# Fitting a nanobody to a DUF1330 protein

The surface this nanobody covers is a patch of β-strands and neighbouring loops on a DUF1330 domain-containing protein from an Acidimicrobiales bacterium. It offers hydrophobic side chains, acidic groups and exposed backbone.

Target sequence: MSTHVLVRYEIIDESAYQRYLELAGPTLAPHGGSLVAKGTETHHFEGGDSLSNFALLEFPNPDAAKAWYASDSYAEAKNARNGAGMMTLSIVES

Starting nanobody: QVQLQESGGGLVQAGGSLRLSCAASGSSVEYSLMGWYRQAPGKQREFVAISLGDMINYAGSVKGRFTISRDNAKNTVYLQMNSLEPEDTAVYYCNVKVDYEHYWGQGTQVTVSA

Folding the sequences together gives this model.
Amino acid sequence: MSTHVLVRYEIIDESAYQRYLELAGPTLAPHGGSLVAKGTETHHFEGGDSLSNFALLEFPNPDAAKAWYASDSYAEAKNARNGAGMMTLSIVES
Amino acid sequence: QVQLQESGGGLVQAGGSLRLSCAASGSSVEYSLMGWYRQAPGKQREFVAISLGDMINYAGSVKGRFTISRDNAKNTVYLQMNSLEPEDTAVYYCNVKVDYEHYWGQGTQVTVSA
Repeated sequence: MSTHVLVRYEIIDESAYQRYLELAGPTLAPHGGSLVAKGTETHHFEGGDSLSNFALLEFPNPDAAKAWYASDSYAEAKNARNGAGMMTLSIVES
Repeated sequence: QVQLQESGGGLVQAGGSLRLSCAASGSSVEYSLMGWYRQAPGKQREFVAISLGDMINYAGSVKGRFTISRDNAKNTVYLQMNSLEPEDTAVYYCNVKVDYEHYWGQGTQVTVSA
């Protein structure tokens, strides 16, 4: 059984986003997390909003995902992403 | 094509307030990521505030002093700037993302005198 975190986001400042990635990427493994998919919308068949990018993270269980999100190491990354754009993160069932 | 018209800049003494406006035309921006950026002479453009719906992010240097808001009926975003400091002197730009494109305004000058 695995837990997923759906990240939906939009970038306004590419360099700030790259700094976020540099800080955030290493924070996953200590909590058993990994990136399993990412992508960008290139065409709308129906609907849509301004969050045109997604990343799908995987963790062993919901408590691991919550611990990762609340960790000091991820907190540094959260500060860096503040100007990169807008992001939502949620635990999703699969 | 989206067009952005900024207004409300000017000269103000330290401690004063200004309200910037960014009126959008050509498309509704109700569900669009919009924000304010600024560029001081000799510096890189920096993030000030961005919003998407009820989500709002502020730069640490302006948090508590500046407030971004929207009037969807007027297709307009605002930046209320309080407790202005000389370090806030810059050209302020509005940005919106519509579809897959970023649109920028022409900028409005804000000058804060000591």

All structures and binding outcomes here are computational estimates, and none has been measured. Numbering is sequential along each chain and follows no antibody scheme. Each trial makes substitutions in the binder and is compared with the template, the best design so far.

## Trial 1

Problem: Do p.Leu33Met, p.Leu52Tyr and p.Asn57Ser make the nanobody bind better?

Solution: No, predicted binding falls. In the template, CDR1 Leu33 and CDR2 Leu52 flank target Met86, while CDR2 Asn57 hydrogen-bonds to the backbone of target Asn82 and Gly85. Serine may be too short for those bonds, but the variant has no reliable pose to check.

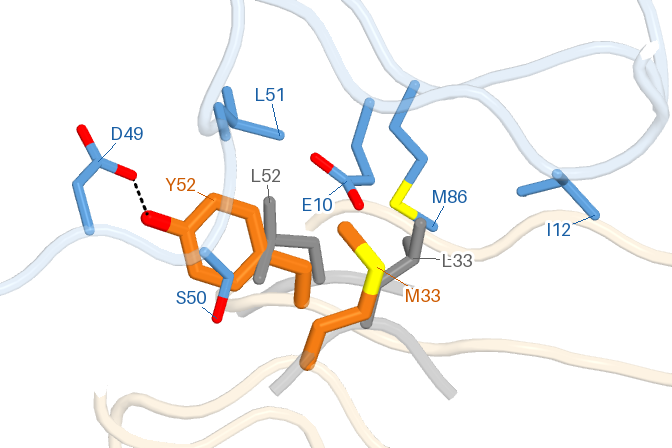
The p.Leu33Met and p.Leu52Tyr sites near target Glu10, Leu51 and Met86, with old side chains gray, new ones orange and target residues blue. Only one of the repeated predictions is pictured each time, with dashes for its possible hydrogen bonds; the text counts only contacts that most of the models share.

## Trial 2

Problem: Are p.Ile50Met and p.Leu52Met favourable or unfavourable?

Solution: Neither; they look neutral in the prediction. In CDR2, Met50 keeps target Ile12 and Met86 but lets go of Gly85. Met52 trades target Met86 for Asp49. These flexible side chains seem to redistribute the packing without improving it, and the template stays.

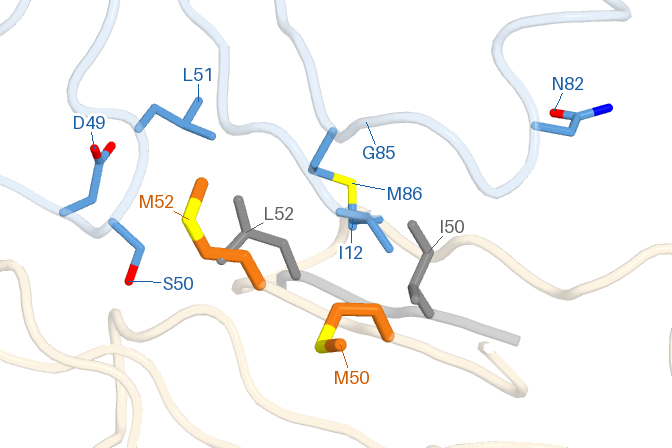
The p.Ile50Met and p.Leu52Met sites with target Ile12, Asp49, Leu51 and Met86.

## Trial 3

Problem: How do p.Ile50Thr and p.Met55Trp affect affinity?

Solution: Predicted affinity drops sharply. Binder Ile50 and Met55, both in CDR2, normally lie against target Met86. Smaller, polar threonine might cover it poorly, and tryptophan might crowd it, though no dependable pose emerges.

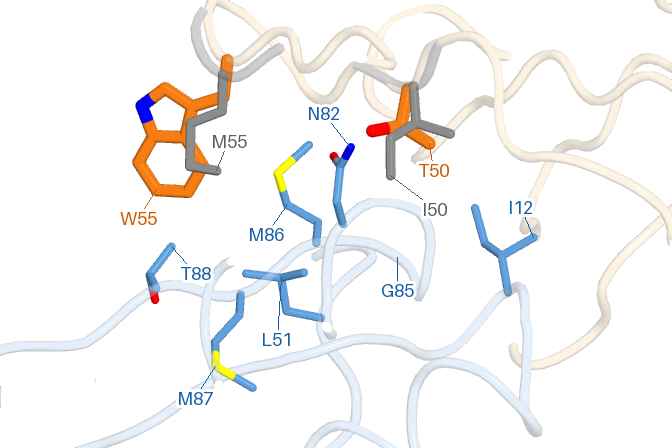
The p.Ile50Thr and p.Met55Trp sites with target Ile12, Met86 and Thr88.

## Trial 4

Problem: Do p.Tyr31Asn, p.Leu33Phe and p.Leu52Ile cost any binding?

Solution: Yes, the prediction is weaker binding. Binder Tyr31 only grazes target Ser50, whereas both leucines pack against target Met86. A ring at 33 or earlier branching at 52 could spoil that fit, but the variant's placement is too uncertain to tell.

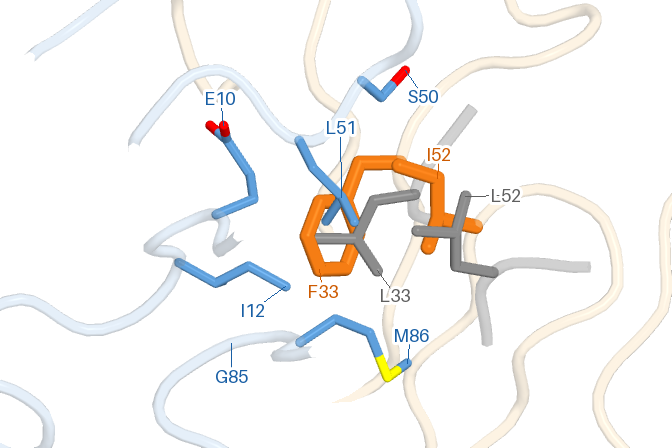
The p.Leu33Phe and p.Leu52Ile sites with target Glu10, Ile12, Leu51 and Met86.

## Trial 5

Problem: Do p.Leu33Ile and p.Ile50Met improve binding?

Solution: No, predicted binding stays about the same. Binder Ile33 retains target Glu10, Ile12 and Met86, and packs against Ser50 in place of a backbone hydrogen bond. Binder Met50 adds target Gly83. Losses elsewhere, including binder Tyr37's contact with target Ile12, may offset this. The template is unchanged.

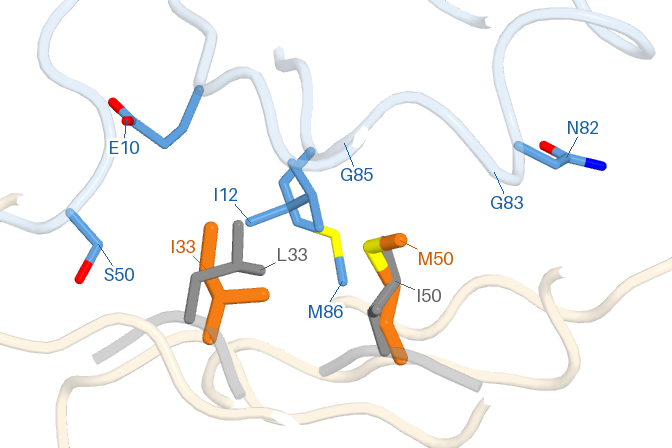
The p.Leu33Ile and p.Ile50Met sites with target Ile12, Ser50, Gly83 and Met86.

## Trial 6

Problem: Do p.Ser32Arg and p.Leu52Pro help or harm binding?

Solution: They are predicted to be strongly unfavourable. Binder Ser32 merely brushes target Ser50, but Leu52 covers target Ser50, Leu51 and Met86. Proline shortens that reach and may distort CDR2. Without a trustworthy pose, arginine could equally be responsible.

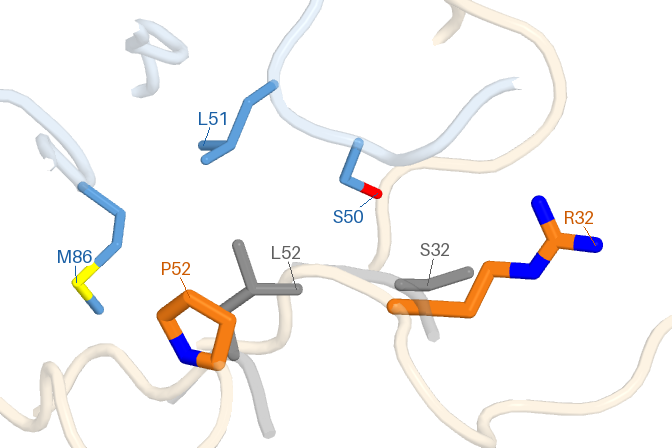
The p.Ser32Arg and p.Leu52Pro variant laid onto the template's pose, with target Ser50, Leu51 and Met86.

## Trial 7

Problem: What do p.Leu33Ile, p.Leu52Met and p.His102Leu do to affinity?

Solution: Predicted affinity increases, and all three enter the template. Binder Ile33 packs as in trial 5, and Met52 keeps leucine's partners. In CDR3, Leu102 gives up histidine's hydrogen bond to the backbone of target Ile11 but stays against Ile12, a suitable neighbour for a nonpolar side chain. Binder Lys97 now bonds to that backbone instead of target Ser52. Leu102 is the only newly tried residue, but its effect is not isolated.

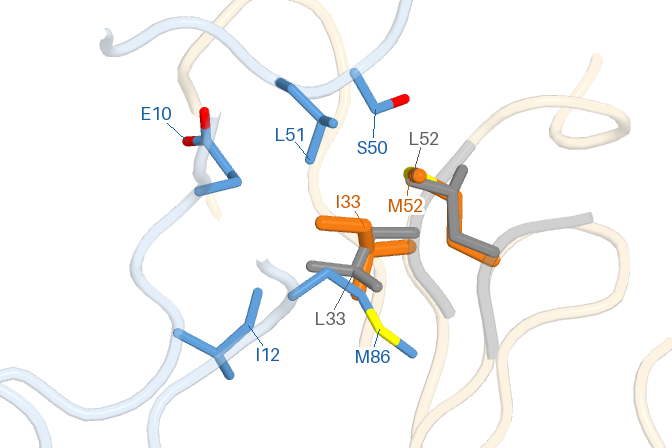
The p.Leu33Ile and p.Leu52Met sites with target Glu10, Ile12, Leu51 and Met86.

## Trial 8

Problem: Is any binding lost with p.Ile50Met and p.Asn57Gln?

Solution: No, the model predicts a gain, and both are carried forward. Binder Met50 adds target Ile12 and Gly83 to its contacts with Gly85 and Met86. Binder Gln57 bonds to the backbone of target Gly83 and Gly85, where asparagine used Asn82 and Gly85. Glycines leave backbone accessible, which plausibly suits the longer amide. Met50 appeared in two neutral pairs, so the gain may depend on Gln57 or on the new template.

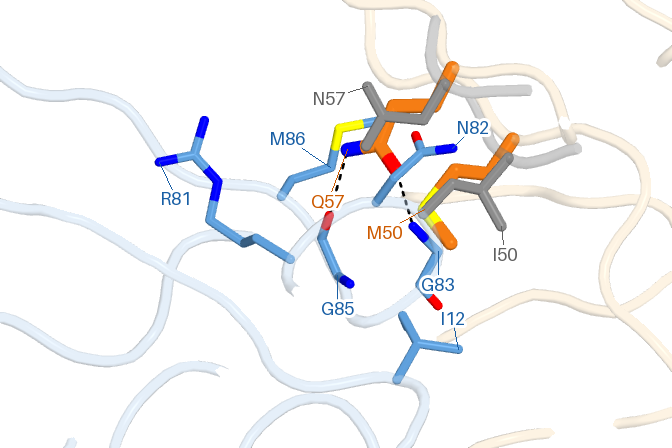
The p.Ile50Met and p.Asn57Gln sites with target Ile12, Asn82, Gly83 and Gly85.

## Trial 9

Problem: Does the nanobody bind better with p.Met55Glu and p.Gln57Leu?

Solution: No, it is predicted to bind far worse. Binder Leu57 touches target Met86, but its side chain cannot make glutamine's hydrogen bonds to target Gly83 and Gly85. Binder Glu55 loses target Thr88 and puts a charge beside nonpolar Met86. Either mismatch could contribute.

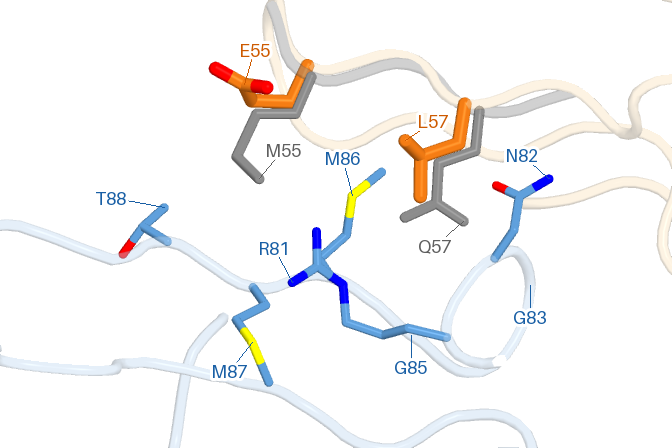
The p.Met55Glu and p.Gln57Leu sites with target Gly83, Gly85, Met86 and Thr88.

## Trial 10

Problem: Are p.Lys97Arg and p.Tyr100Phe favourable for binding?

Solution: They are computed to be favourable, and both join the template. In CDR3, Arg97 preserves the salt bridge to target Glu10, loses the bond to Ile11 and gains packing and a backbone hydrogen bond with Ser50. Binder Phe100 gives up tyrosine's bond to the target His43 backbone, yet keeps Glu41, Thr42, His43 and Ser52 and adds His44. The ring seems to matter more than the hydroxyl, though neither substitution is tested alone.

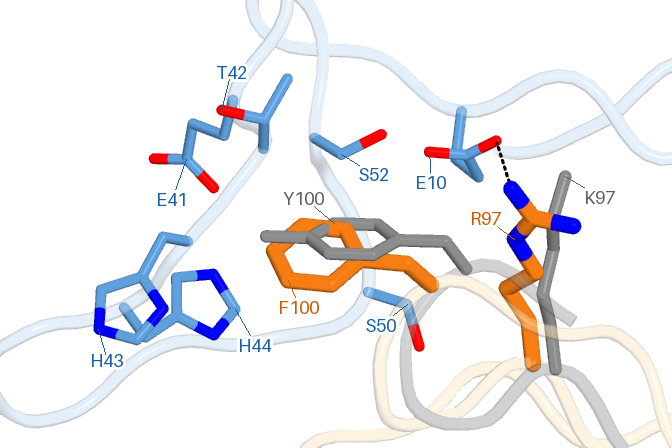
The p.Lys97Arg and p.Tyr100Phe sites with target Glu10, Thr42, His43, His44 and Ser50.

## Trial 11

Problem: How does affinity respond to p.Ser51Met, p.Phe100Glu and p.Leu102Glu?

Solution: Predicted affinity decreases greatly. Binder Glu100 bonds to target Ser52 but loses the ring's packing and brings negative charge near target Glu10, whose salt bridge with binder Arg97 disappears. Repulsion and lost packing are likely causes. Binder Glu102 makes no lasting contact, and Met51, like serine, only skims target Met86.

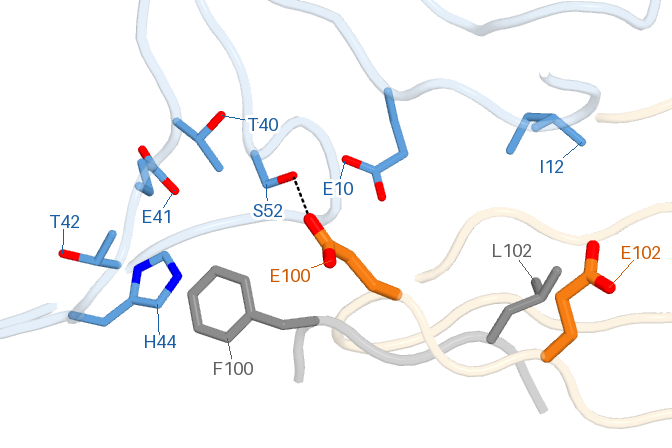
The p.Phe100Glu and p.Leu102Glu sites with target Glu10, Ile12, Thr42 and Ser52.

## Trial 12

Problem: Do p.Tyr31His and p.Arg97Thr carry a cost in binding?

Solution: Yes, a large predicted one. The pose shifts, and neither new residue holds a steady contact. Binder Tyr31's contacts with target Asp49 and Ser50 vanish, as does Arg97's salt bridge to target Glu10. Short, uncharged threonine cannot replace that bridge, which may have anchored the nanobody.

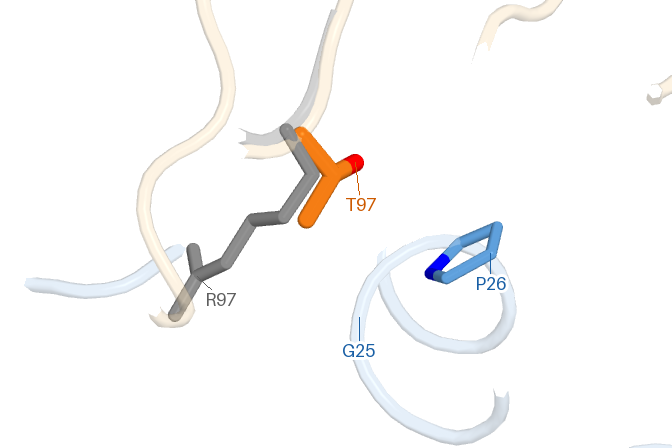
The p.Arg97Thr site, with the old binder laid onto the new pose, and target Gly25 and Pro26.

## Trial 13

Problem: Do p.Tyr31Arg and p.Met55Leu strengthen binding?

Solution: No, computed binding is about level, so the template stays. Binder Arg31 keeps tyrosine's contacts with target Asp49 and Ser50 and adds a hydrogen bond to the Gly48 backbone. Binder Leu55 holds target Met86 but loses Thr88. Both may be tolerated, or their effects may cancel.

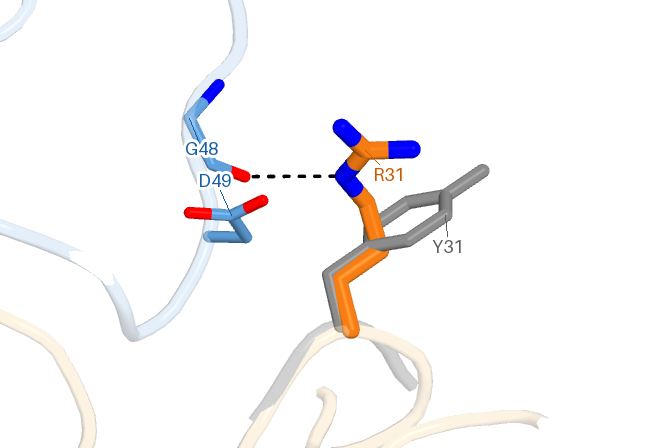
The p.Tyr31Arg site with target Gly48 and Asp49.

## Trial 14

Problem: Which way do p.Ser51Asp and p.Asn95Ser move binding?

Solution: They are predicted to be very unfavourable, and no convincing pose is found. Binder Ser51 has only slight contact with target Met86, as does CDR3 Asn95 with target Ile12, so the contacts do not explain the drop. These residues may support the nanobody's own loops.

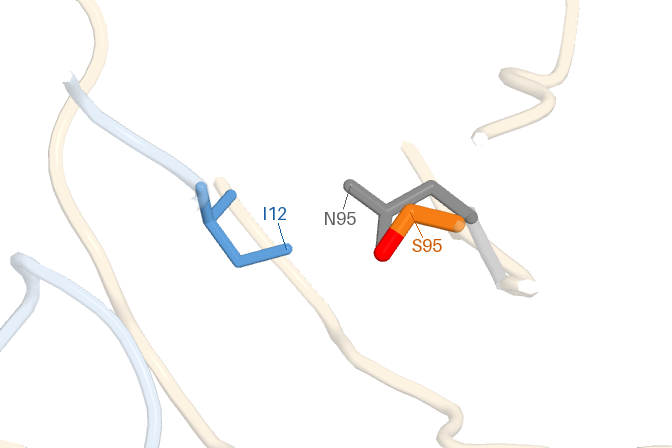
The p.Asn95Ser site with target Ile12.

## Trial 15

Problem: What effect do p.Ile56Asn and p.Leu102Phe have on affinity?

Solution: Modelled affinity decreases. Binder Phe102 packs against target Ile12, which leucine by now only grazes, but binder Arg97 loses its own contact there. In CDR2, Asn56 loses isoleucine's faint touch on target Met86, and neighbouring Gln57 also leaves that residue. The added bulk and polarity may unsettle existing packing.

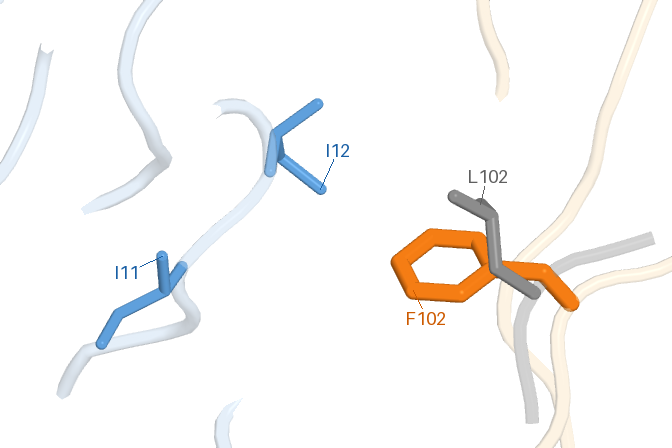
The p.Leu102Phe site with target Ile11 and Ile12.

## Trial 16

Problem: Does binding suffer with p.Ser51Arg and p.Asn95Tyr?

Solution: Yes, some predicted binding is lost. Binder Arg51 remains at the fringe of target Met86. Binder Tyr95 packs against target Ile12 more than asparagine does, while Arg97 again loses that contact. The ring may compete for occupied space, although Arg51 could also be responsible.

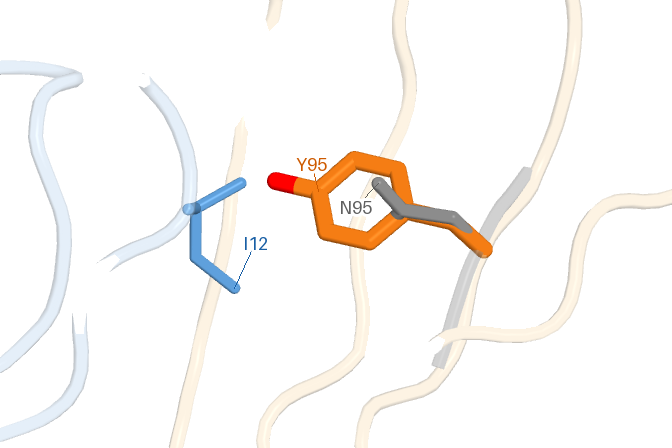
The p.Asn95Tyr site with target Ile12.

## What the target wants

The best design comes from trial 10 and is predicted to bind far better than the starting nanobody, with a confidently modelled interface. It carries p.Leu33Ile, p.Ile50Met, p.Leu52Met, p.Asn57Gln, p.Lys97Arg, p.Tyr100Phe and p.His102Leu.

Final nanobody: QVQLQESGGGLVQAGGSLRLSCAASGSSVEYSIMGWYRQAPGKQREFVAMSMGDMIQYAGSVKGRFTISRDNAKNTVYLQMNSLEPEDTAVYYCNVRVDFELYWGQGTQVTVSA

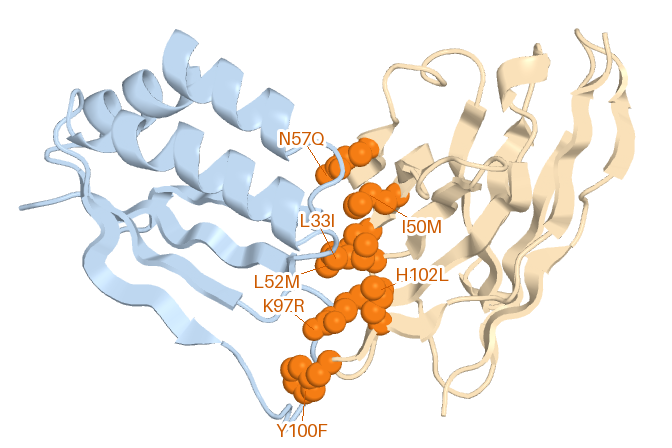
The final complex, with the target pale blue, the binder pale orange and side chains that differ from the start as orange spheres.

The predictions favour aliphatic or methionine side chains around target Met86 and Ile12, supplied by binder Ile33, Met50, Met52 and Met55. They favour an amide at binder 57 to bond with the backbone around target Gly83 and Gly85. They also favour a long, positive side chain at binder 97 for target Glu10, and an aromatic ring at binder 100 against the target loop from Glu41 to His44. At the edge, tyrosine or arginine at binder 31 can lie against target Asp49.

Although substitutions are only tested in groups, the predictions argue against acids near target Glu10 or Met86, proline at binder 52, and new aromatic rings at binder 33, 52, 55, 95 or 102. They also favour leaving binder Ser51 and Asn95 alone: both make little contact with the target, yet every variant that changes either is predicted to bind worse.